The target was a DUF2513 domain-containing protein from Methylobacteriaceae: MKRDMDLVRDLLLHIEGLLGRPGTNYLLEGWNDDMRLPGWEPEMVNHHLKMLADGGLIELCRSQPAGTGVMTMGLSWDGRDFLDTVRDPEVWKRTKEGASKMGGWTFGLLKDLGTAYLKHVAKERLGLDL

The starting binder was an antibody Fv: VH: EVQLVQSGAEVKKPGESLKISCKGSGYTDDYIFVGWVRQMPGKGLEWMGMIFILFSVTRYSPSFQGQVTISADKSITTAYLQWSSLKASDTAMYYCARVEKIDGVLVLDPWGQGTLVTVSS VL: DIVMTQTPLSSPVTLGQPASISCRSSQSLVDDDGNTGLSWLQQRPGQPPRLLIYKVSNRFSGVPDRFSGSGAGTDFTLKISRVEAEDVGVYYCMQSLQAPLTFGGGTKVEIK

This is the structural model for those sequences.
Amino acid sequence: MKRDMDLVRDLLLHIEGLLGRPGTNYLLEGWNDDMRLPGWEPEMVNHHLKMLADGGLIELCRSQPAGTGVMTMGLSWDGRDFLDTVRDPEVWKRTKEGASKMGGWTFGLLKDLGTAYLKHVAKERLGLDL
Amino acid sequence: EVQLVQSGAEVKKPGESLKISCKGSGYTDDYIFVGWVRQMPGKGLEWMGMIFILFSVTRYSPSFQGQVTISADKSITTAYLQWSSLKASDTAMYYCARVEKIDGVLVLDPWGQGTLVTVSS
Amino acid sequence: DIVMTQTPLSSPVTLGQPASISCRSSQSLVDDDGNTGLSWLQQRPGQPPRLLIYKVSNRFSGVPDRFSGSGAGTDFTLKISRVEAEDVGVYYCMQSLQAPLTFGGGTKVEIK
């Protein structure tokens, strides 16, 4: 099952949009109606949900399903920070280009590249040193 | 025409620090990626890691993580390879190379001329 | 890490005769876009490596047409149709599908 940077970002955006009361638990499962993402197969979604969990980008509930799927309380602090870094489409495009030239990606690499591009854009457009 | 010029040969003792350089010229933009490759005497090539010079973002080979520091000075388009405490086993030729993407694949071109580092007591 | 295995370790050849070098990767070098991240480098005595072939079979600029690359997936070959004196050196395959980049152990081509 191949890793896809775009699905990582699409999933984080989708999970952020699952609005509920604080402390709400969600069963994220690629075959569920609320987890059908256009252009992505459910098996790919489930693979990437596990990646987000293993990478600490979503906050796990204590109880987990025996099969596929993830019980989550939503984005973790690290997941929110990652998503905010790469939210802008131009920053995301540049981040992917850099990761491609560096021979692949980890969440850490994507975060570092995205942060650098955000700081660059802020300086160029607004004169701000972040 | 992109060119990479490395700093001169070094003779050092174990425990000494060292920083060698790779200065680039002839680039057409700021999106510059430089890798470092070790060649121990009589041996093959080993990837050490790389740096995106503009932002000083690094990626190390696991074998070299924590063993060396890769850094850059974007104002002079220069990458560096640094040891805080050299070992005799660091005796090798060290090459820098531009990492570029051509027709969808990464390649190493051009290469610097190499920096010979000799560490002996 | 992707392991790259080259054979032979040494290839003594008579001037003007062909040479053939094999490279095998521990996994497929084909990326999501169908590109194969396999390059060949030449290192002449006392010189840095230089790019010969990229993307399996594409000759880099300035490389003579006596050098050709072929292969697919995990098995790759570099051929020199007529070895010349200037072709003496060590040849490396290299994968660039993923970091860390990895190299074959090298094949020494020499005139006998």

Residues are numbered sequentially along each chain, with H: marking the binder's heavy chain, L: its light chain, and no prefix the target. Every structure and every effect on binding described here was predicted by computation rather than measured.

The site comprised two helical stretches, one bearing R94, E97 and K101 and the other running from L109 to H120, together with the loop between them, which contained M102, G103 and G104. In the starting design, CDR-H2 lay against M102 and the second helix, CDR-H1 reached both helices, and CDR-H3 met S100 and K101. The light chain touched G103 and, near the target's N-terminus, K2. This design served as the current lead until a mutant surpassed it.

The CDR-H3 mutant H:K101G was predicted to bind worse than the starting design. The lysine had formed a hydrogen bond to S100, and without it the binder could not be placed reliably. Glycine both removes a side chain and loosens the backbone, so the cost need not have come from that bond.

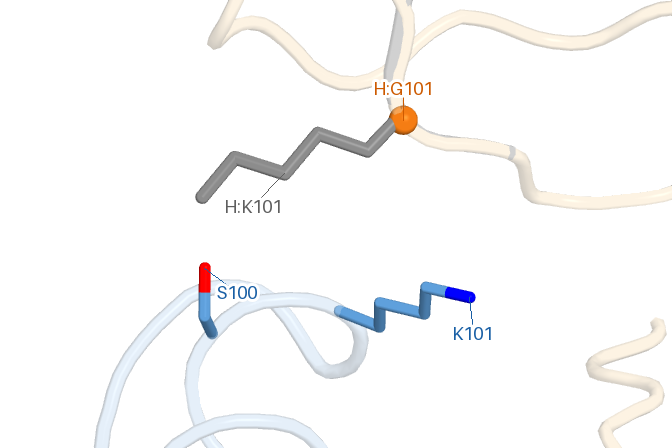
H:K101G is overlaid on the earlier pose beside target S100 and K101, with the old side chain gray, the new one orange and target residues blue. Throughout, dashed lines are the polar contacts of just the one model drawn; the description keeps to bonds found in a majority of the models.

With H:R59H, in CDR-H2, the modelled interface deteriorated sharply. Arginine had donated hydrogen bonds to the backbone of M102 and G104 while resting against L109. The mutant gave no dependable pose, but histidine, being shorter and mostly uncharged, was probably unable to reach the loop's carbonyl groups in the same way.

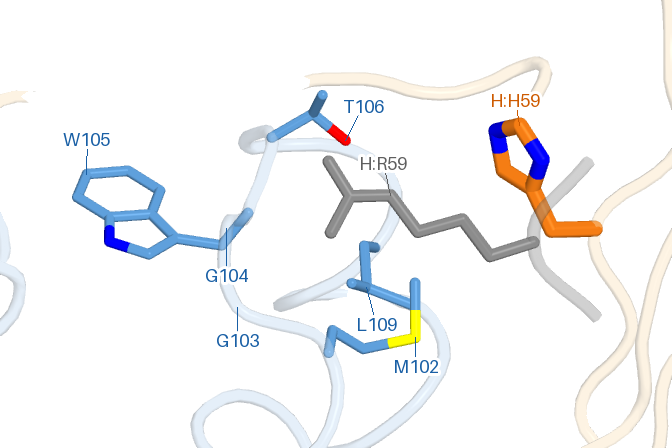
H:R59H is shown with the target loop from M102 to T106 and with L109.

H:V57Y, also in CDR-H2, lowered predicted binding. Valine had fitted against the nonpolar side chains of M102 and L113. The position of the tyrosine was uncertain, so crowding by its much larger ring was only a plausible explanation.

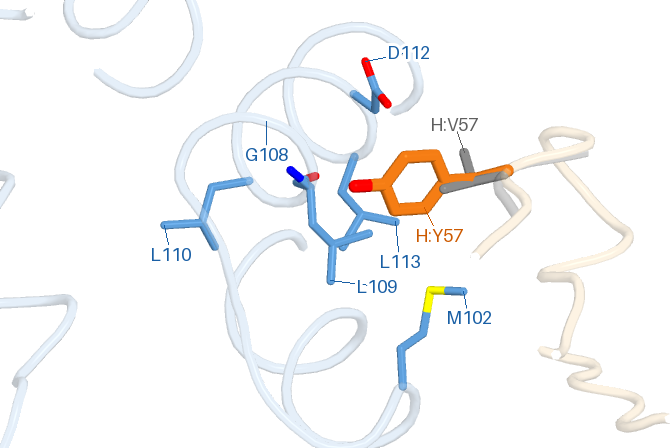
H:V57Y is superimposed on the earlier pose near target M102, L109, D112 and L113.

A mutant combining H:F52V and H:R59E in CDR-H2 with L:Q98F in CDR-L3 was predicted to bind far worse. In the current lead, H:F52 had lain against L113 and Y117, H:R59 had held the loop backbone, and L:Q98 had only grazed G103. No trustworthy complex emerged. Glutamate cannot donate the hydrogen bonds that arginine supplied, which made it a likely contributor, although the effects of the edits could not be separated.

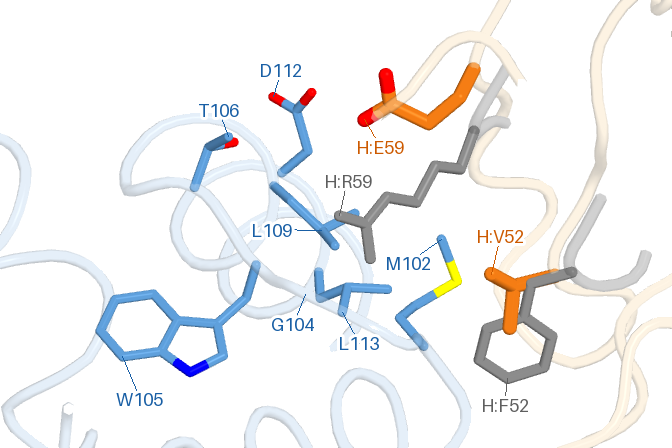
H:R59E and H:F52V appear with target residues including M102, G104, L109 and L113.

The CDR-L3 edit L:L101F greatly improved the modelled interface, and this mutant became the current lead. Leucine had made no persistent contact with the target, whereas phenylalanine settled against G103. Glycine leaves its backbone accessible, and a flat ring probably covered that surface where leucine fell short. Elsewhere, H:R59 gained packing against M102, while H:K101 lost its hydrogen bond to S100, which was evidently dispensable here.

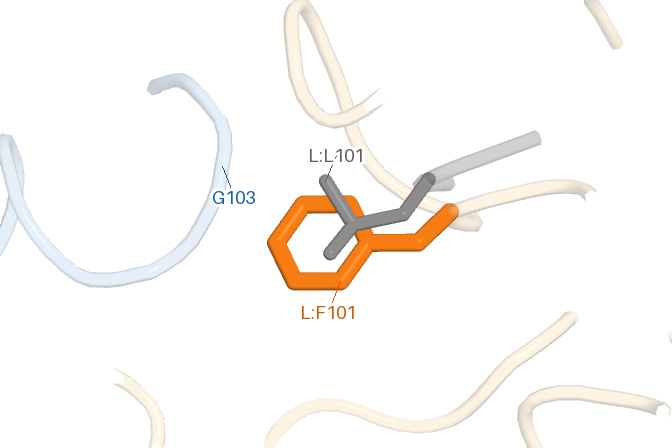
L:L101F is shown beside target G103.

Introduced into this new lead, the CDR-H3 edit H:V99L was predicted to weaken binding. Both valine and leucine merely brushed K101, so the direct contact explained little. Around them, H:E100 lost a salt bridge to K101 and H:R59 exchanged its packing on M102 for L109, while H:F52 regained Y117 and H:K101 regained its bond to S100. The larger side chain may have acted indirectly, by displacing its neighbours.

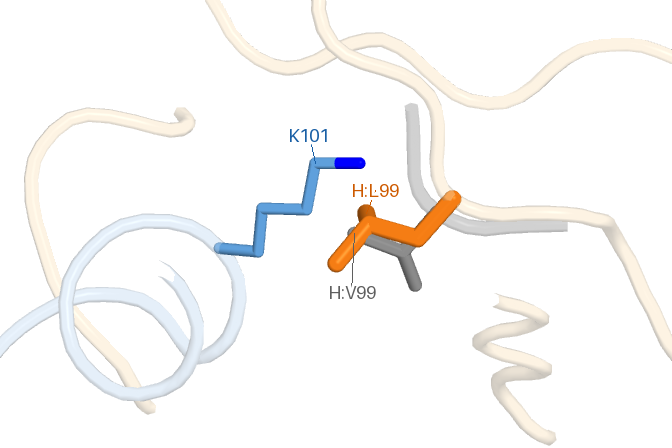
H:V99L is shown beside target K101.

Predicted binding fell steeply with H:M50W in CDR-H2. The flexible methionine had nestled against M102, and the tryptophan mutant could not be positioned with confidence. A rigid indole was probably too bulky for the space next to the target loop.

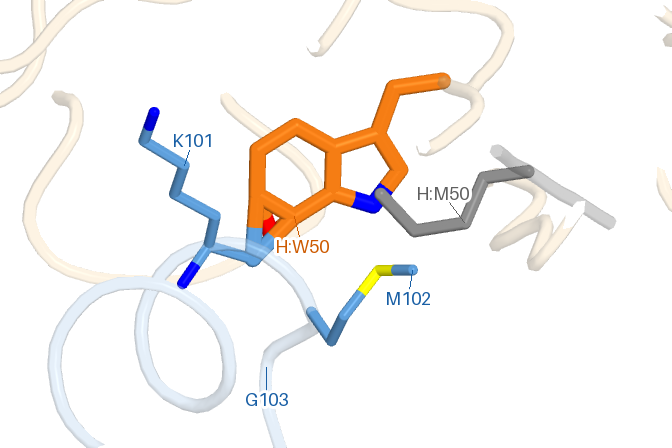
H:M50W appears with target K101, M102 and G103.

For H:L106Y, in CDR-H3, the prediction was much poorer binding. Leucine had leaned on K101, whose long hydrocarbon stem can offer a nonpolar surface. Tyrosine may have been too long to fit there, though the lack of a reliable pose left this unconfirmed.

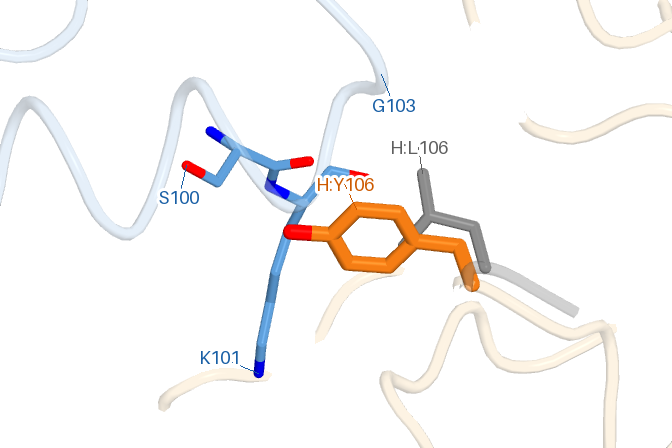
H:L106Y appears with target S100, K101 and G103.

The modelled interface deteriorated markedly with the CDR-H2 edit H:V57H. Valine had contacted M102, D112 and L113 in the current lead; histidine instead lay against L109 and D112, hydrogen-bonding to the latter, and the binder shifted. H:D29 and H:Y31 picked up contacts on the second helix, but H:F55 left Y117 and H120, and H:R59 lost its bond to the G104 backbone. Taken with the tyrosine mutant, this suggested that a small nonpolar residue here kept CDR-H2 in register.

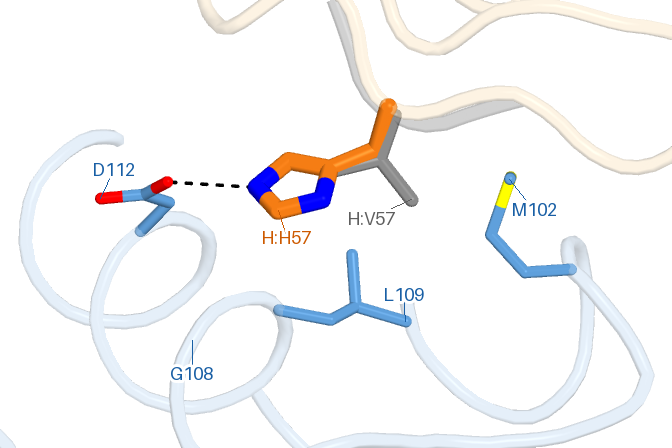
H:V57H is shown near target M102, L109 and D112, with the earlier binder laid onto the new pose.

H:F55L, in CDR-H2, was predicted to bind better and was carried forward alongside L:L101F. Leucine retained the phenylalanine's contacts with A116, Y117 and H120, and the adjacent H:L54 now also reached H120. The patch therefore did not require an aromatic partner, and the smaller side chain may have let the loop sit closer to the helix.

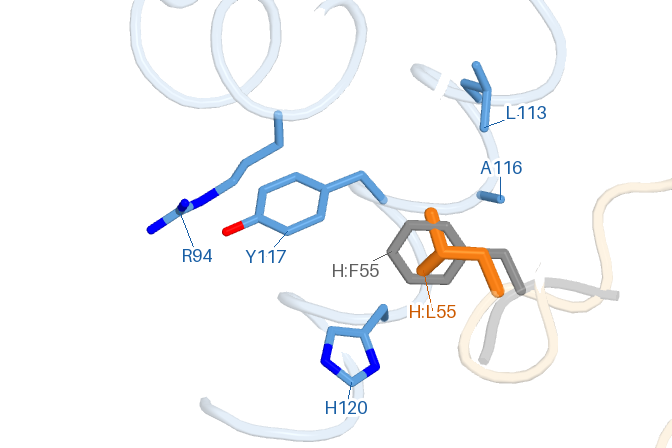
H:F55L is shown with target R94, L113, A116, Y117 and H120.

Together, H:Y31E in CDR-H1, H:F52D in CDR-H2 and L:L97V in CDR-L3 improved the modelled interface, and all three entered the current lead. H:Y31 had by then been resting on E97; its replacement formed a salt bridge with R94, despite lying near the like charge of E97. H:D52 gave up the phenylalanine's packing against G98, M102 and L113 and also paired with R94. L:V97, like the leucine before it, only skimmed the target loop. Meanwhile H:L55 gained contact with R94, and H:V57 lost M102. Charge pairing with R94 was a reasonable explanation, but no single edit could be credited.

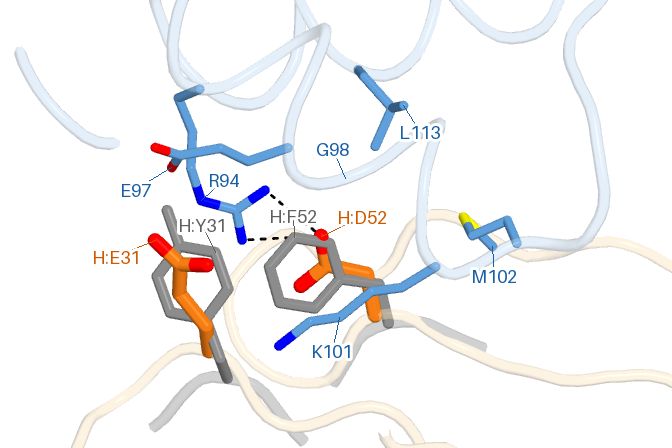
H:Y31E and H:F52D appear with target residues including R94, E97, M102 and L113.

The reversion H:E31Y left predicted binding essentially unchanged, and the current lead kept its glutamate. Tyrosine replaced the salt bridge with packing against R94, E97 and K101 and hydrogen bonds to the backbone of E97 and G98, while removing the like-charge encounter. The two arrangements seemed comparable, implying that the preceding gain owed more to H:F52D, L:L97V or both.

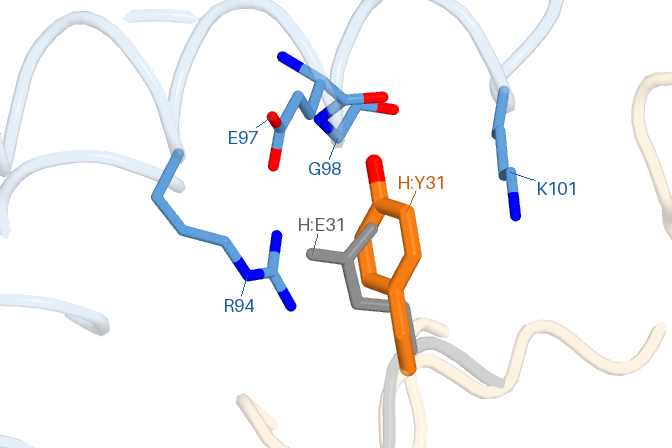
H:E31Y is shown with target R94, E97, G98 and K101.

The mutant carrying H:F33Y, H:L55R and H:K101S, one edit in each heavy-chain CDR, was predicted to bind much worse. H:Y33 preserved the contacts with G98, K101 and M102, and H:S101 packed against target K101, which the lysine had scarcely reached. H:R55, however, lay on L113 and A116, abandoning Y117 and H120 and bringing a positive charge close to R94. The salt bridge between H:D52 and R94 also disappeared. Repulsion was thus a likely cause, although the arginine was not tested alone.

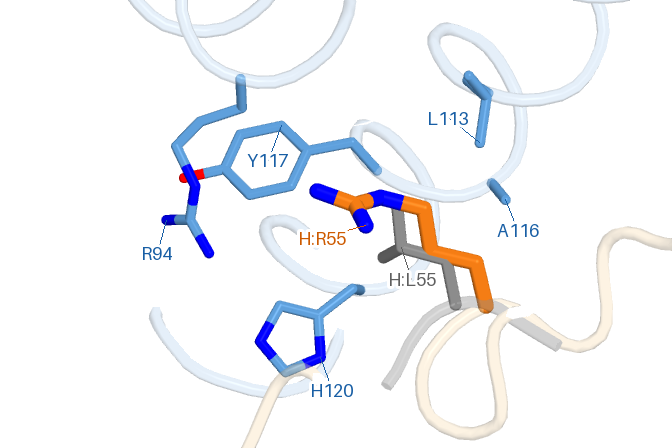
H:L55R is shown with target R94, L113, A116, Y117 and H120.

When H:L55I in CDR-H2 was combined with H:E100P and H:L106M in CDR-H3, the modelled interface deteriorated severely. Isoleucine kept A116 and Y117 but lost R94 and H120. Proline removed the salt bridge from H:E100 to K101, while methionine maintained the leucine's contact with that lysine. H:E31 switched its salt bridge from R94 to K101, H:R59 touched L109, and L:D32 paired with K2. Reduced helix packing, the missing charge and proline's backbone constraint could each have contributed.

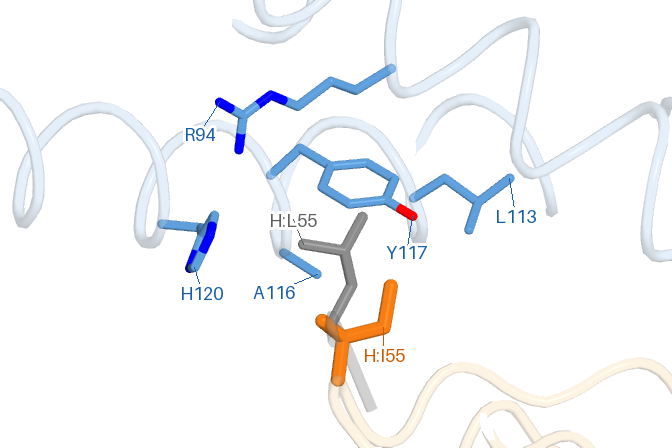
H:L55I is shown with target R94, L113, A116, Y117 and H120.

The best design of the series carried H:Y31E, H:F52D, H:F55L, L:L97V and L:L101F. Its interface was modelled with confidence, and it was predicted to bind far better than the start.

Its sequence was: VH: EVQLVQSGAEVKKPGESLKISCKGSGYTDDEIFVGWVRQMPGKGLEWMGMIDILLSVTRYSPSFQGQVTISADKSITTAYLQWSSLKASDTAMYYCARVEKIDGVLVLDPWGQGTLVTVSS VL: DIVMTQTPLSSPVTLGQPASISCRSSQSLVDDDGNTGLSWLQQRPGQPPRLLIYKVSNRFSGVPDRFSGSGAGTDFTLKISRVEAEDVGVYYCMQSVQAPFTFGGGTKVEIK

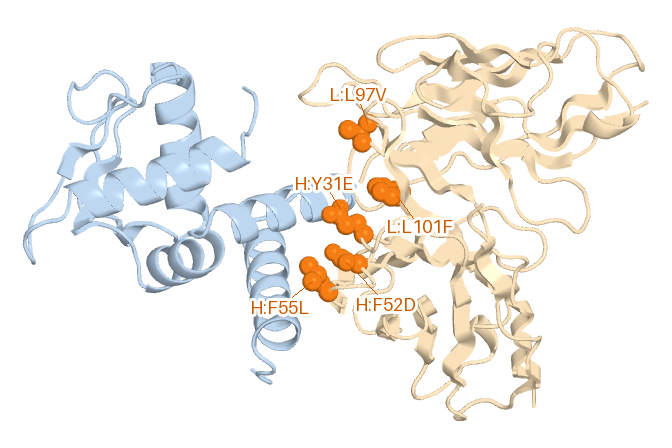
The whole final complex is shown with the target pale blue, the binder pale orange and the side chains that differ from the start as orange spheres.

Overall, the predictions favored a binder that gripped the M102–G104 loop and complemented the helices on either side. At the loop, this meant an arginine to bond with the backbone (H:R59), an aromatic ring over G103 (L:F101), a backbone hydrogen bond from L:A99, and nonpolar packing around M102 from H:F33 and H:M50. The second helix was best served by modest aliphatic side chains, with H:V57 against L113 and H:L55 across A116, Y117 and H120. The target's basic residues were met by carboxylates, H:D52 at R94, H:E100 at K101 and L:D33 at K2, although none of these was tested in isolation. H:L106 also rested on K101, and heavy-chain position 31 accepted either glutamate or tyrosine. The predictions disfavored the ring-bearing replacements tried at H:M50, H:V57 and H:L106, loss of H:R59, leucine in place of H:V99 and glycine in place of H:K101. With less certainty, they also argued against a positive charge beside R94 and a proline in place of H:E100.